Q: What is the target, and where does the binder sit?

A: It is a DUF427 domain-containing protein from Alphaproteobacteria. The site spans strands and loops, with aromatic and proline surfaces among charged side chains. All structures and binding effects here are predicted, not measured.

Q: The target sequence is: MASQCLDKDIKIRPAQGRVHVIYDGAEIASSLNALELDEPGAPLRIYLPREDVQPGILEASETKTVCPYKGEASYYTLKTLTATGPDQAWYYPDPCPLVEPIRDYLAFWGDRIEYRRSDV

The starting 89-residue minibinder is: DKLLEKIIEKFVEEAIKNNEIKELLEFLEHLSNDDFVKGFKMLLERASKEQIEEFKRLLWKSKSIPKNQELQDLIYEAVEEFGVSFSFP

Co-folded model of the target and the binder:
């Protein structure tokens, strides 16, 4: 599956404050270095550096998807002591140029996912 | 299939008329990828901006469509054709 990297008015900017990701009531990530990805026609997505995600909760998935603007996404299943969330995390290991800053950063979505912000 | 296409068209028109956008997506999800996109293009062509935005939100919440790359590719082609902004992850 080859991506085409079509042009789109995607904007990436630092998120304000500390971003927390909560899964099934437990914090799975906390970052002062999160990025907001503002893509026309999509919800605002927040990408976090991998080092800011709790170790041991990311299980590799065979799922891949291709976005013509961002490239090929690879997925993880979230796996904690209390819950399993198939394909609820993704990242771009070889992103299109427009979104180079989110290379290898993780985004989260789906059932039991909640984002919160706090002041630094 | 001309008969199926007419059924799709009537379903889309009734859904737009009655503002039943969730029911439209549920109907289209039972179709082949190509027939889904025929109905989707009819929606893009005929529905109000607010109805199109609701359909987009429902697409983002769908559990099956984001994992169907063939369908995603067809959806991307349709939104590009109609000048509508939309993206999956």
């Amino acid at each position: 599956m080859a991506s085409q990297c079509l042009d789109k008015d995607i904007k990436i900017r630092p998120a304000q404050g500390r971003v927390h990701v909560i899964y099934d009531g437990a914090e799975i990530a906390s970052s002062l270095n999160a990025l907001e990805l503002d893509e026309p026609g999509a919800p605002l997505r927040i990408y976090l550096p991998r080092e800011d995600v709790q170790p041991g909760i990311l299980e590799a998935s065979e799922t891949k998807t291709v976005c013509p603007y961002k490239g090929e996404a690879s997925y993880y299943t979230l796996k904690t002591l209390t819950a399993t969330g198939p394909d609820q995390a993704w990242y771009y290991p070889d992103p299109c140029p427009l979104v180079e800053p989110i290379r290898d950063y993780l985004a989260f979505w789906g059932d039991r996912i909640e984002y919160r912000r706090s002041d630094v | 299939d001309k008969l199926l296409e007419k059924i799709i068209e009537k379903f889309v028109e009734e859904a737009i008329k009655n503002n039943e956008i969730k029911e439209l997506l549920e109907f289209l999800e039972h179709l082949s990828n190509d027939d889904f996109v025929k109905g989707f293009k009819m929606l893009l062509e005929r529905a109000s901006k607010e109805q199109i935005e609701e359909f987009k939100r429902l697409l983002w919440k769908s559990k099956s469509i984001p994992k169907n790359q063939e369908l995603q590719d067809l959806i991307y082609e349709a939104v590009e054709e109609f000048g509508v902004s939309f993206s999956f992850p």

How are candidates compared?

A: Each is made from and judged against the template, the best design so far. Replaced residues are always the binder's, and their contact partners the target's.

Q: The first candidate has P66→T, K67→N and F88→W, all in loops. P66 grazes T65, K67 grazes T63 and D87, and F88's backbone hydrogen-bonds to K70. Is this harmful or helpful to the complex?

A: Harmful, by prediction. No reliable pose emerges, so contacts cannot explain why.

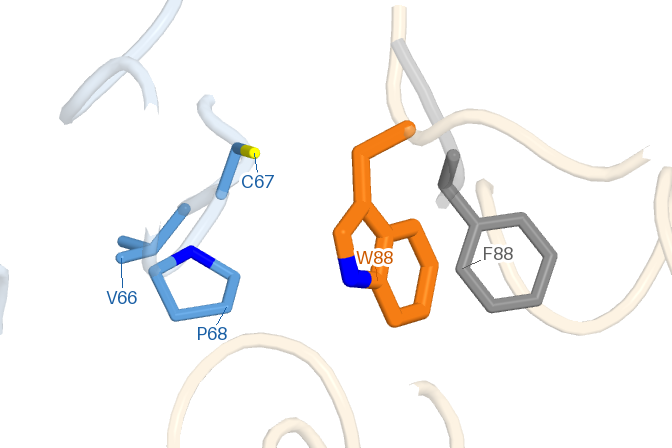
F88→W near target V66, C67 and P68, with the old side chain gray, the new orange and target residues blue. Throughout, dashed lines are the polar contacts of just the one model drawn; the description keeps to bonds found in a majority of the models.

Q: In helix 5, Q69 rests against T65 and V66 and hydrogen-bonds to V66's backbone, while E80 hydrogen-bonds to target Y69. Loop residue F86's backbone bonds to K8. Are Q69→Y, E80→L and F86→S a gain or a loss?

A: Seemingly a large loss in predicted binding. Placement is uncertain, but leucine cannot supply glutamate's hydrogen bond, which may contribute.

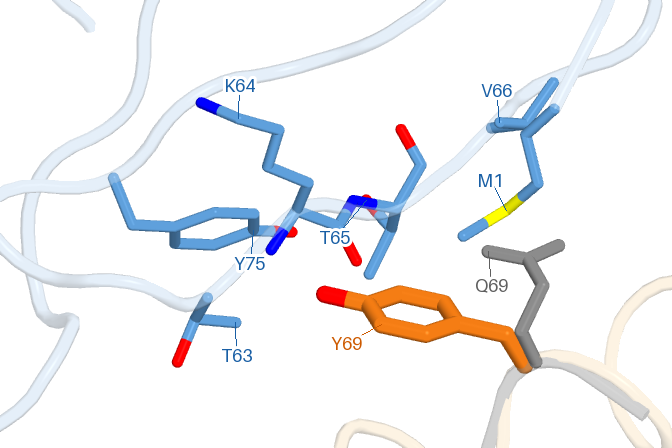
Q69→Y, overlaid on the template's pose, near target K64, T65 and V66.

Q: W60 in helix 4 lies against G41, A42 and P43, and Y76 in helix 5 against C67, P68 and Y69. How do W60→I and Y76→F look, with Q69→W at the V66 contact?

A: Very poor; modelled binding deteriorates sharply. Three packing contacts change together, and no dependable pose separates their effects.

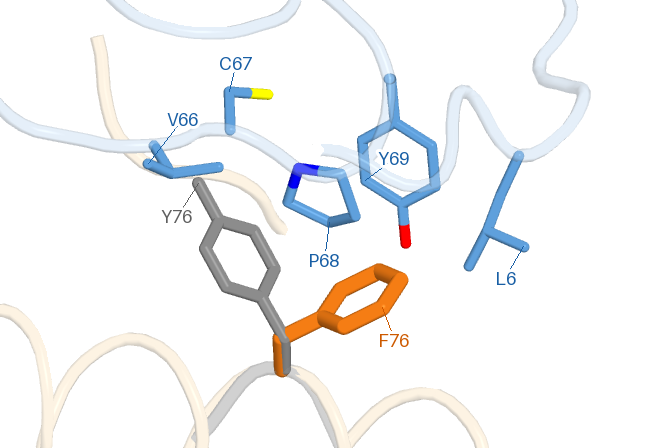
Y76→F, overlaid on the template's pose, near target C67, P68 and Y69.

Q: Terminal P89 leans on W90, its backbone bonding to Y92. Is P89→M harmful or helpful alongside Q69→I and F88→Q, at the V66 and K70 contacts?

A: Very harmful, as computed, with no clear docking. Isoleucine's inability to hydrogen-bond through its side chain could play a part.

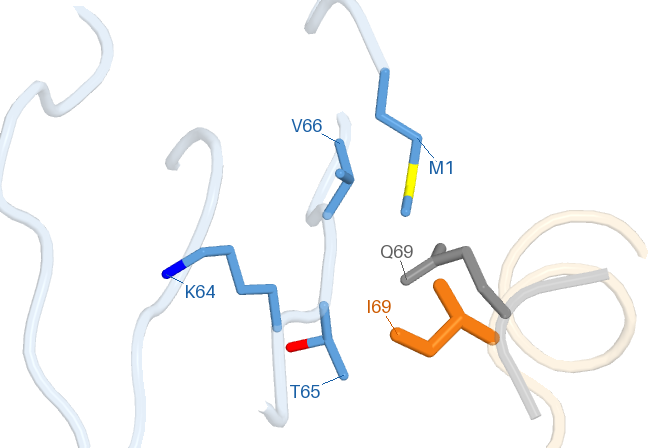
Q69→I, overlaid on the template's pose, near target T65 and V66.

Q: S87, in the tail loop, touches and hydrogen-bonds to E39 and pairs backbones with G41. Is S87→N a gain or a loss, with Q69→V and F86→G at the V66 and K8 contacts?

A: A large predicted loss. The arrangement is unresolved, though glycine might make the tail too flexible.

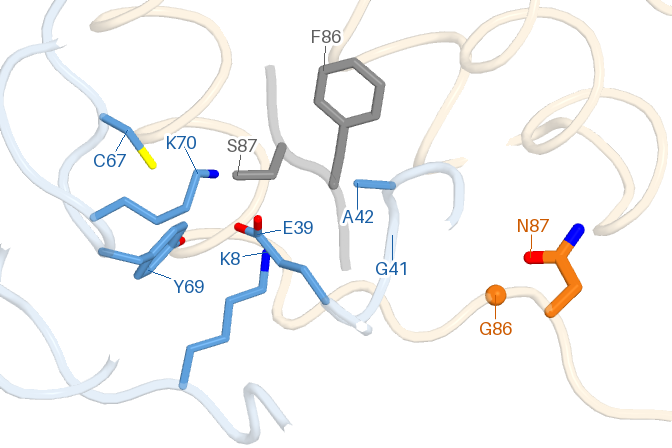
S87→N and F86→G, overlaid on the template's pose, near target K8, E39 and G41.

Q: How do E14→R, Q69→D and E80→D look? E14 in helix 1 has no lasting contact; the others bond to target V66 and Y69.

A: Poor; expected binding deteriorates. No convincing pose results, but the shorter aspartates may fail to reach those partners.

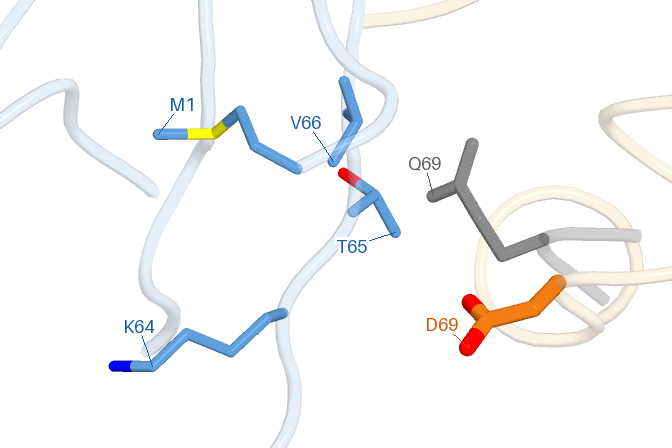
Q69→D near target K64, T65 and V66.

Q: Are W60→R, Q69→E and P89→N harmful or helpful? The old residues meet P43, V66 and W90, respectively.

A: Very harmful in the prediction, with the pose in doubt. One possible cause is that glutamate, unlike glutamine, cannot donate a hydrogen bond to a backbone carbonyl.

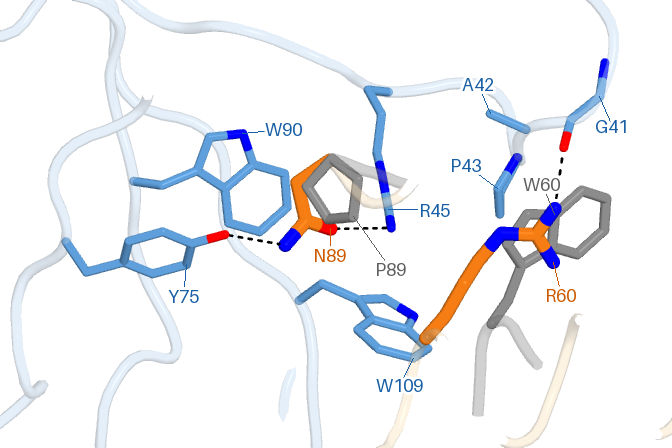
P89→N and W60→R near target P43, R45, Y75 and W90.

Q: P66 brushes T65, Y76 covers P68 and its neighbors, and F88 bonds to K70. Are P66→T, Y76→I and F88→N a gain or a loss?

A: Seemingly a heavy loss in computed binding. No trustworthy pose appears; removing two aromatic rings perhaps costs packing.

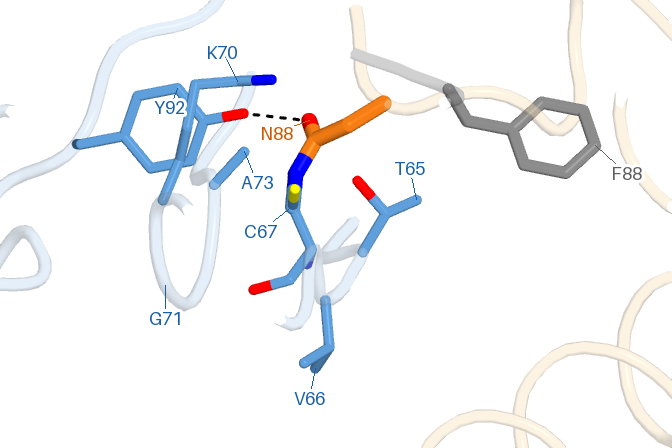
F88→N near target C67, K70 and Y92.

Q: How do Q69→N, F86→I and S87→K look, where the template bonds to V66, K8 and E39?

A: Very poor; predicted binding falls steeply, and placement is unclear. Lysine could complement E39's charge, but may be too long for serine's spot.

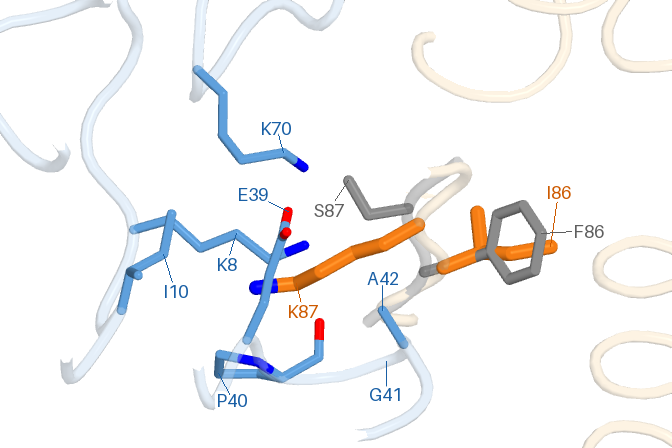
S87→K and F86→I, overlaid on the template's pose, near target K8, E39 and K70.

Q: K61 in helix 4 skims W109, K67 skims T63 and D87, and F88 bonds to K70. Are K61→L, K67→Y and F88→V harmful or helpful?

A: Very harmful, as modelled. There is no settled pose, and those light or backbone contacts don't explain such a drop.

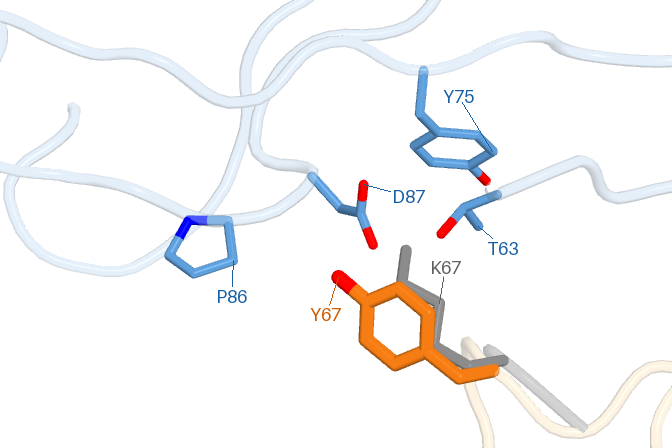
K67→Y, overlaid on the template's pose, near target T63, Y75 and D87.

Q: Are W60→R, S85→N and P89→N a gain or a loss? W60 covers G41 through P43, loop residue S85 touches P40, and P89 meets W90 and Y92.

A: A large predicted gain, and this becomes the template. R60 hydrogen-bonds to G41's backbone and stays against P43, while N85 keeps P40. N89 retains W90 and Y92, adding side-chain hydrogen bonds to R45 and Y75 and a backbone bond to K70. Elsewhere, binder E80 gains packing against L6 and Y69, F88's backbone switches from K70 to R45, and S87 loses its packing against E39.

The added polar bonds plausibly drive the gain, though no replacement is isolated. The earlier candidate with R60 and N89 differs only in having E69 and S85, so position 69, 85 or both must matter.

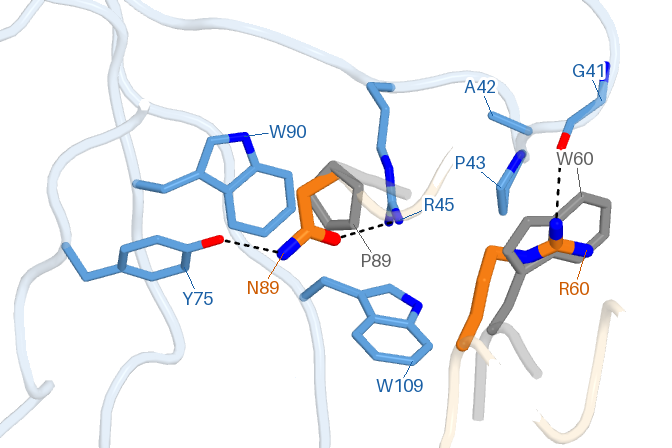
P89→N and W60→R near target G41, R45, Y75 and W90.

Q: How do Y76→R, E77→D and F88→P look? Y76 covers C67 through Y69, its helix neighbor E77 has no regular partner, and F88 now bonds to R45.

A: Very poor; computed binding deteriorates greatly, leaving no credible pose. Arginine may suit that largely nonpolar patch badly, and proline may distort the tail.

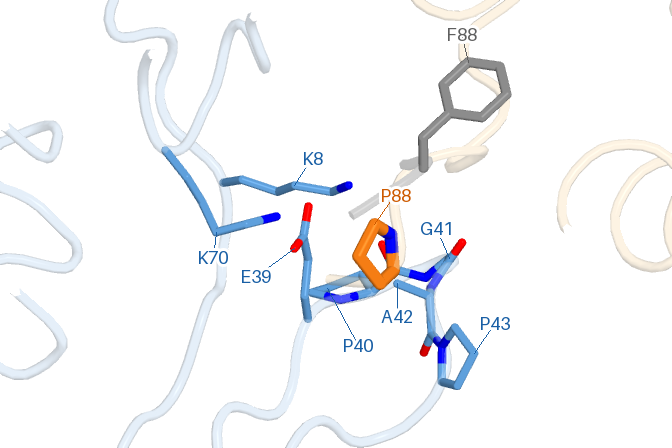
F88→P, overlaid on the template's pose, near target E39, G41 and K70.

Q: Are Q69→E, L74→R and N89→Q harmful or helpful? Q69 holds T65 and V66, L74 in helix 5 lacks a stable contact, and N89's side chain bonds to R45 and Y75.

A: Harmful, by prediction. E69 loses its hold on the target. Q89 keeps Y75 and W90 and reaches T65, but drops K70 and Y92 and bonds to R45 through its backbone instead, while F88 loses R45. The lost V66 bond and rearranged tail are both plausible causes.

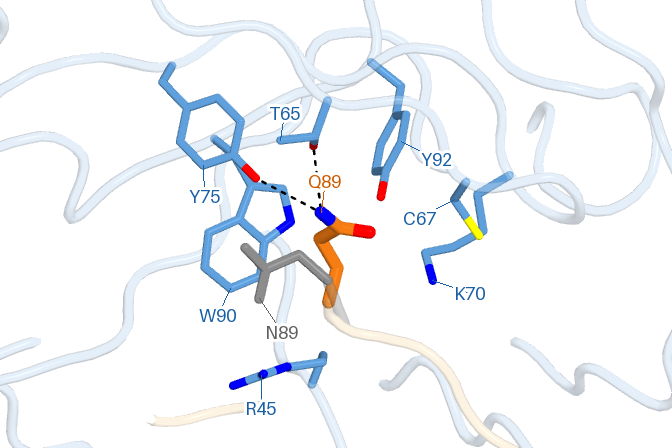
N89→Q near target R45, T65, Y75 and W90.

Q: I21 in helix 2 has no consistent contact, Q72 in helix 5 just reaches T65 and V66, and N85 touches P40. Are I21→L, Q72→R and N85→A a gain or a loss?

A: Seemingly a large gain in modelled binding, so all three enter the template. R72 lies against T65 and hydrogen-bonds to V66's backbone, A85 keeps P40, and L21 still has no partner. Binder K67 settles against T63, while N89 trades its side-chain bond to R45 for a backbone one and loses Y92. Arginine's longer reach is a likely contributor, though the other replacements may help.

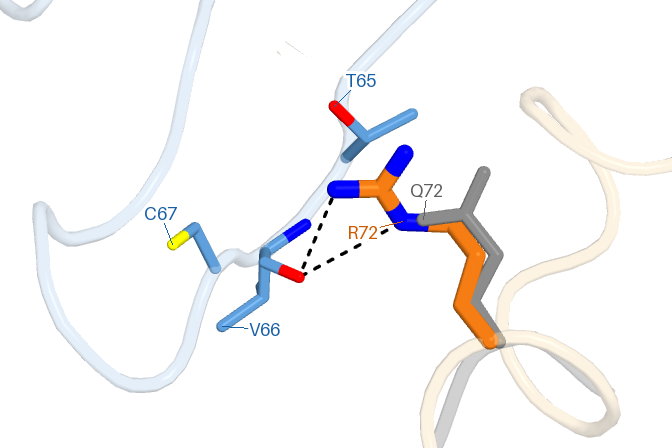
Q72→R near target T65, V66 and C67.

Q: How do K67→L, A85→Y and S87→W look? K67 now rests on T63, Y75 and D87, A85 on P40, and S87 bonds to E39, K70 and G41.

A: Very poor; expected binding drops sharply. The geometry is uncertain, but bulky rings may crowd the tail away from the target.

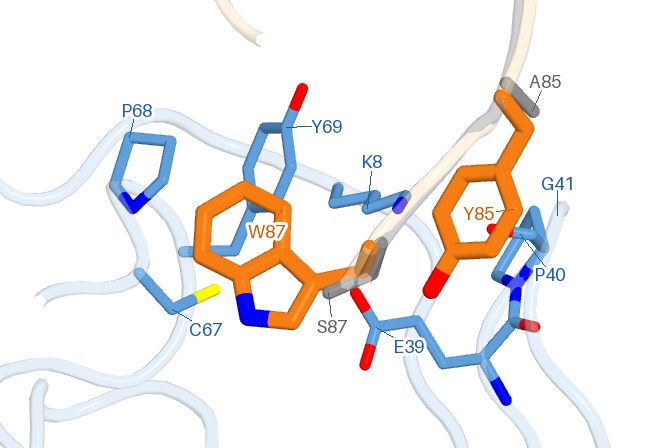
S87→W and A85→Y, overlaid on the template's pose, near target E39, P40 and G41.

Q: Are E14→R, K67→R and N68→D harmful or helpful? K67 has those same three partners, while E14 and loop residue N68 have no persistent ones.

A: Neither; roughly neutral as predicted, so the template stays. R67 forms a salt bridge with D87 but leaves T63 and Y75, perhaps an even trade. R14 and D68 gain no lasting contact.

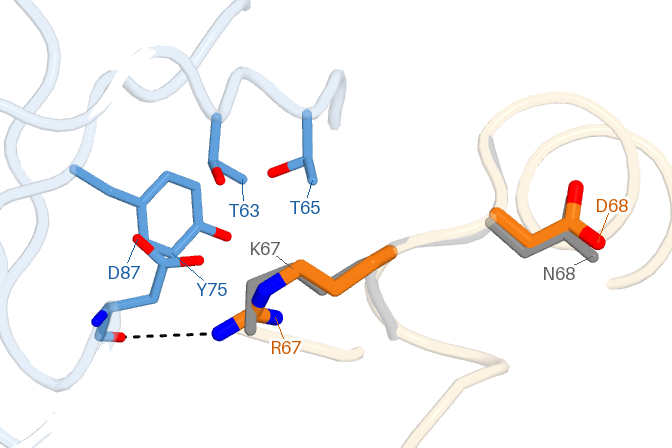
K67→R and N68→D near target T63, Y75 and D87.

Q: Which design is best overall?

A: The one carrying I21→L, W60→R, Q72→R, S85→A and P89→N, with a confidently modelled interface and far better predicted binding than the start: DKLLEKIIEKFVEEAIKNNELKELLEFLEHLSNDDFVKGFKMLLERASKEQIEEFKRLLRKSKSIPKNQELRDLIYEAVEEFGVAFSFN

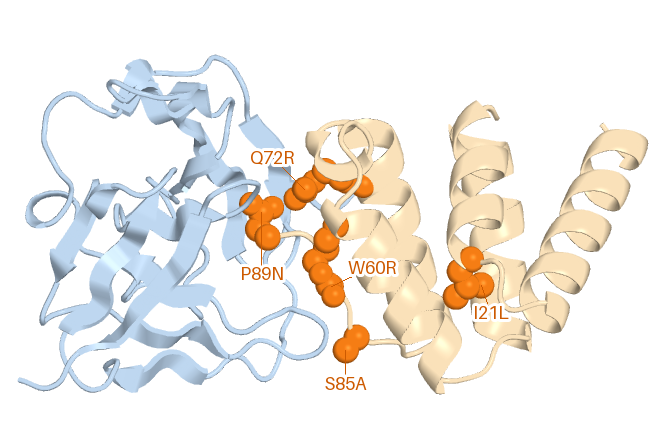
The final complex, target pale blue and binder pale orange, with side chains that differ from the start as orange spheres.

Q: What does this target want from a binder?

A: Along helix 5, the predictions favor hydrogen-bond donors, Q69 and R72, facing target V66's backbone, aromatic Y76 over target C67 through Y69, and E80 bonding to that same target tyrosine. Long, basic side chains flank these: R60 at G41 and P43, K61 on W109, K63 in a salt bridge with D111, and lysine or arginine at 67 beside D87.

In the tail, they favor compact residues: alanine or asparagine at 85 against P40, serine at 87 bonding to E39 and K70, and asparagine at 89 meeting Y75 and W90. The tail's backbone also bonds to target K8, G41 and R45.

They disfavor candidates that replace binder Q69, Y76, E80, F86 or F88, or enlarge S87. Since replacements always come in groups, each single-position preference remains an inference.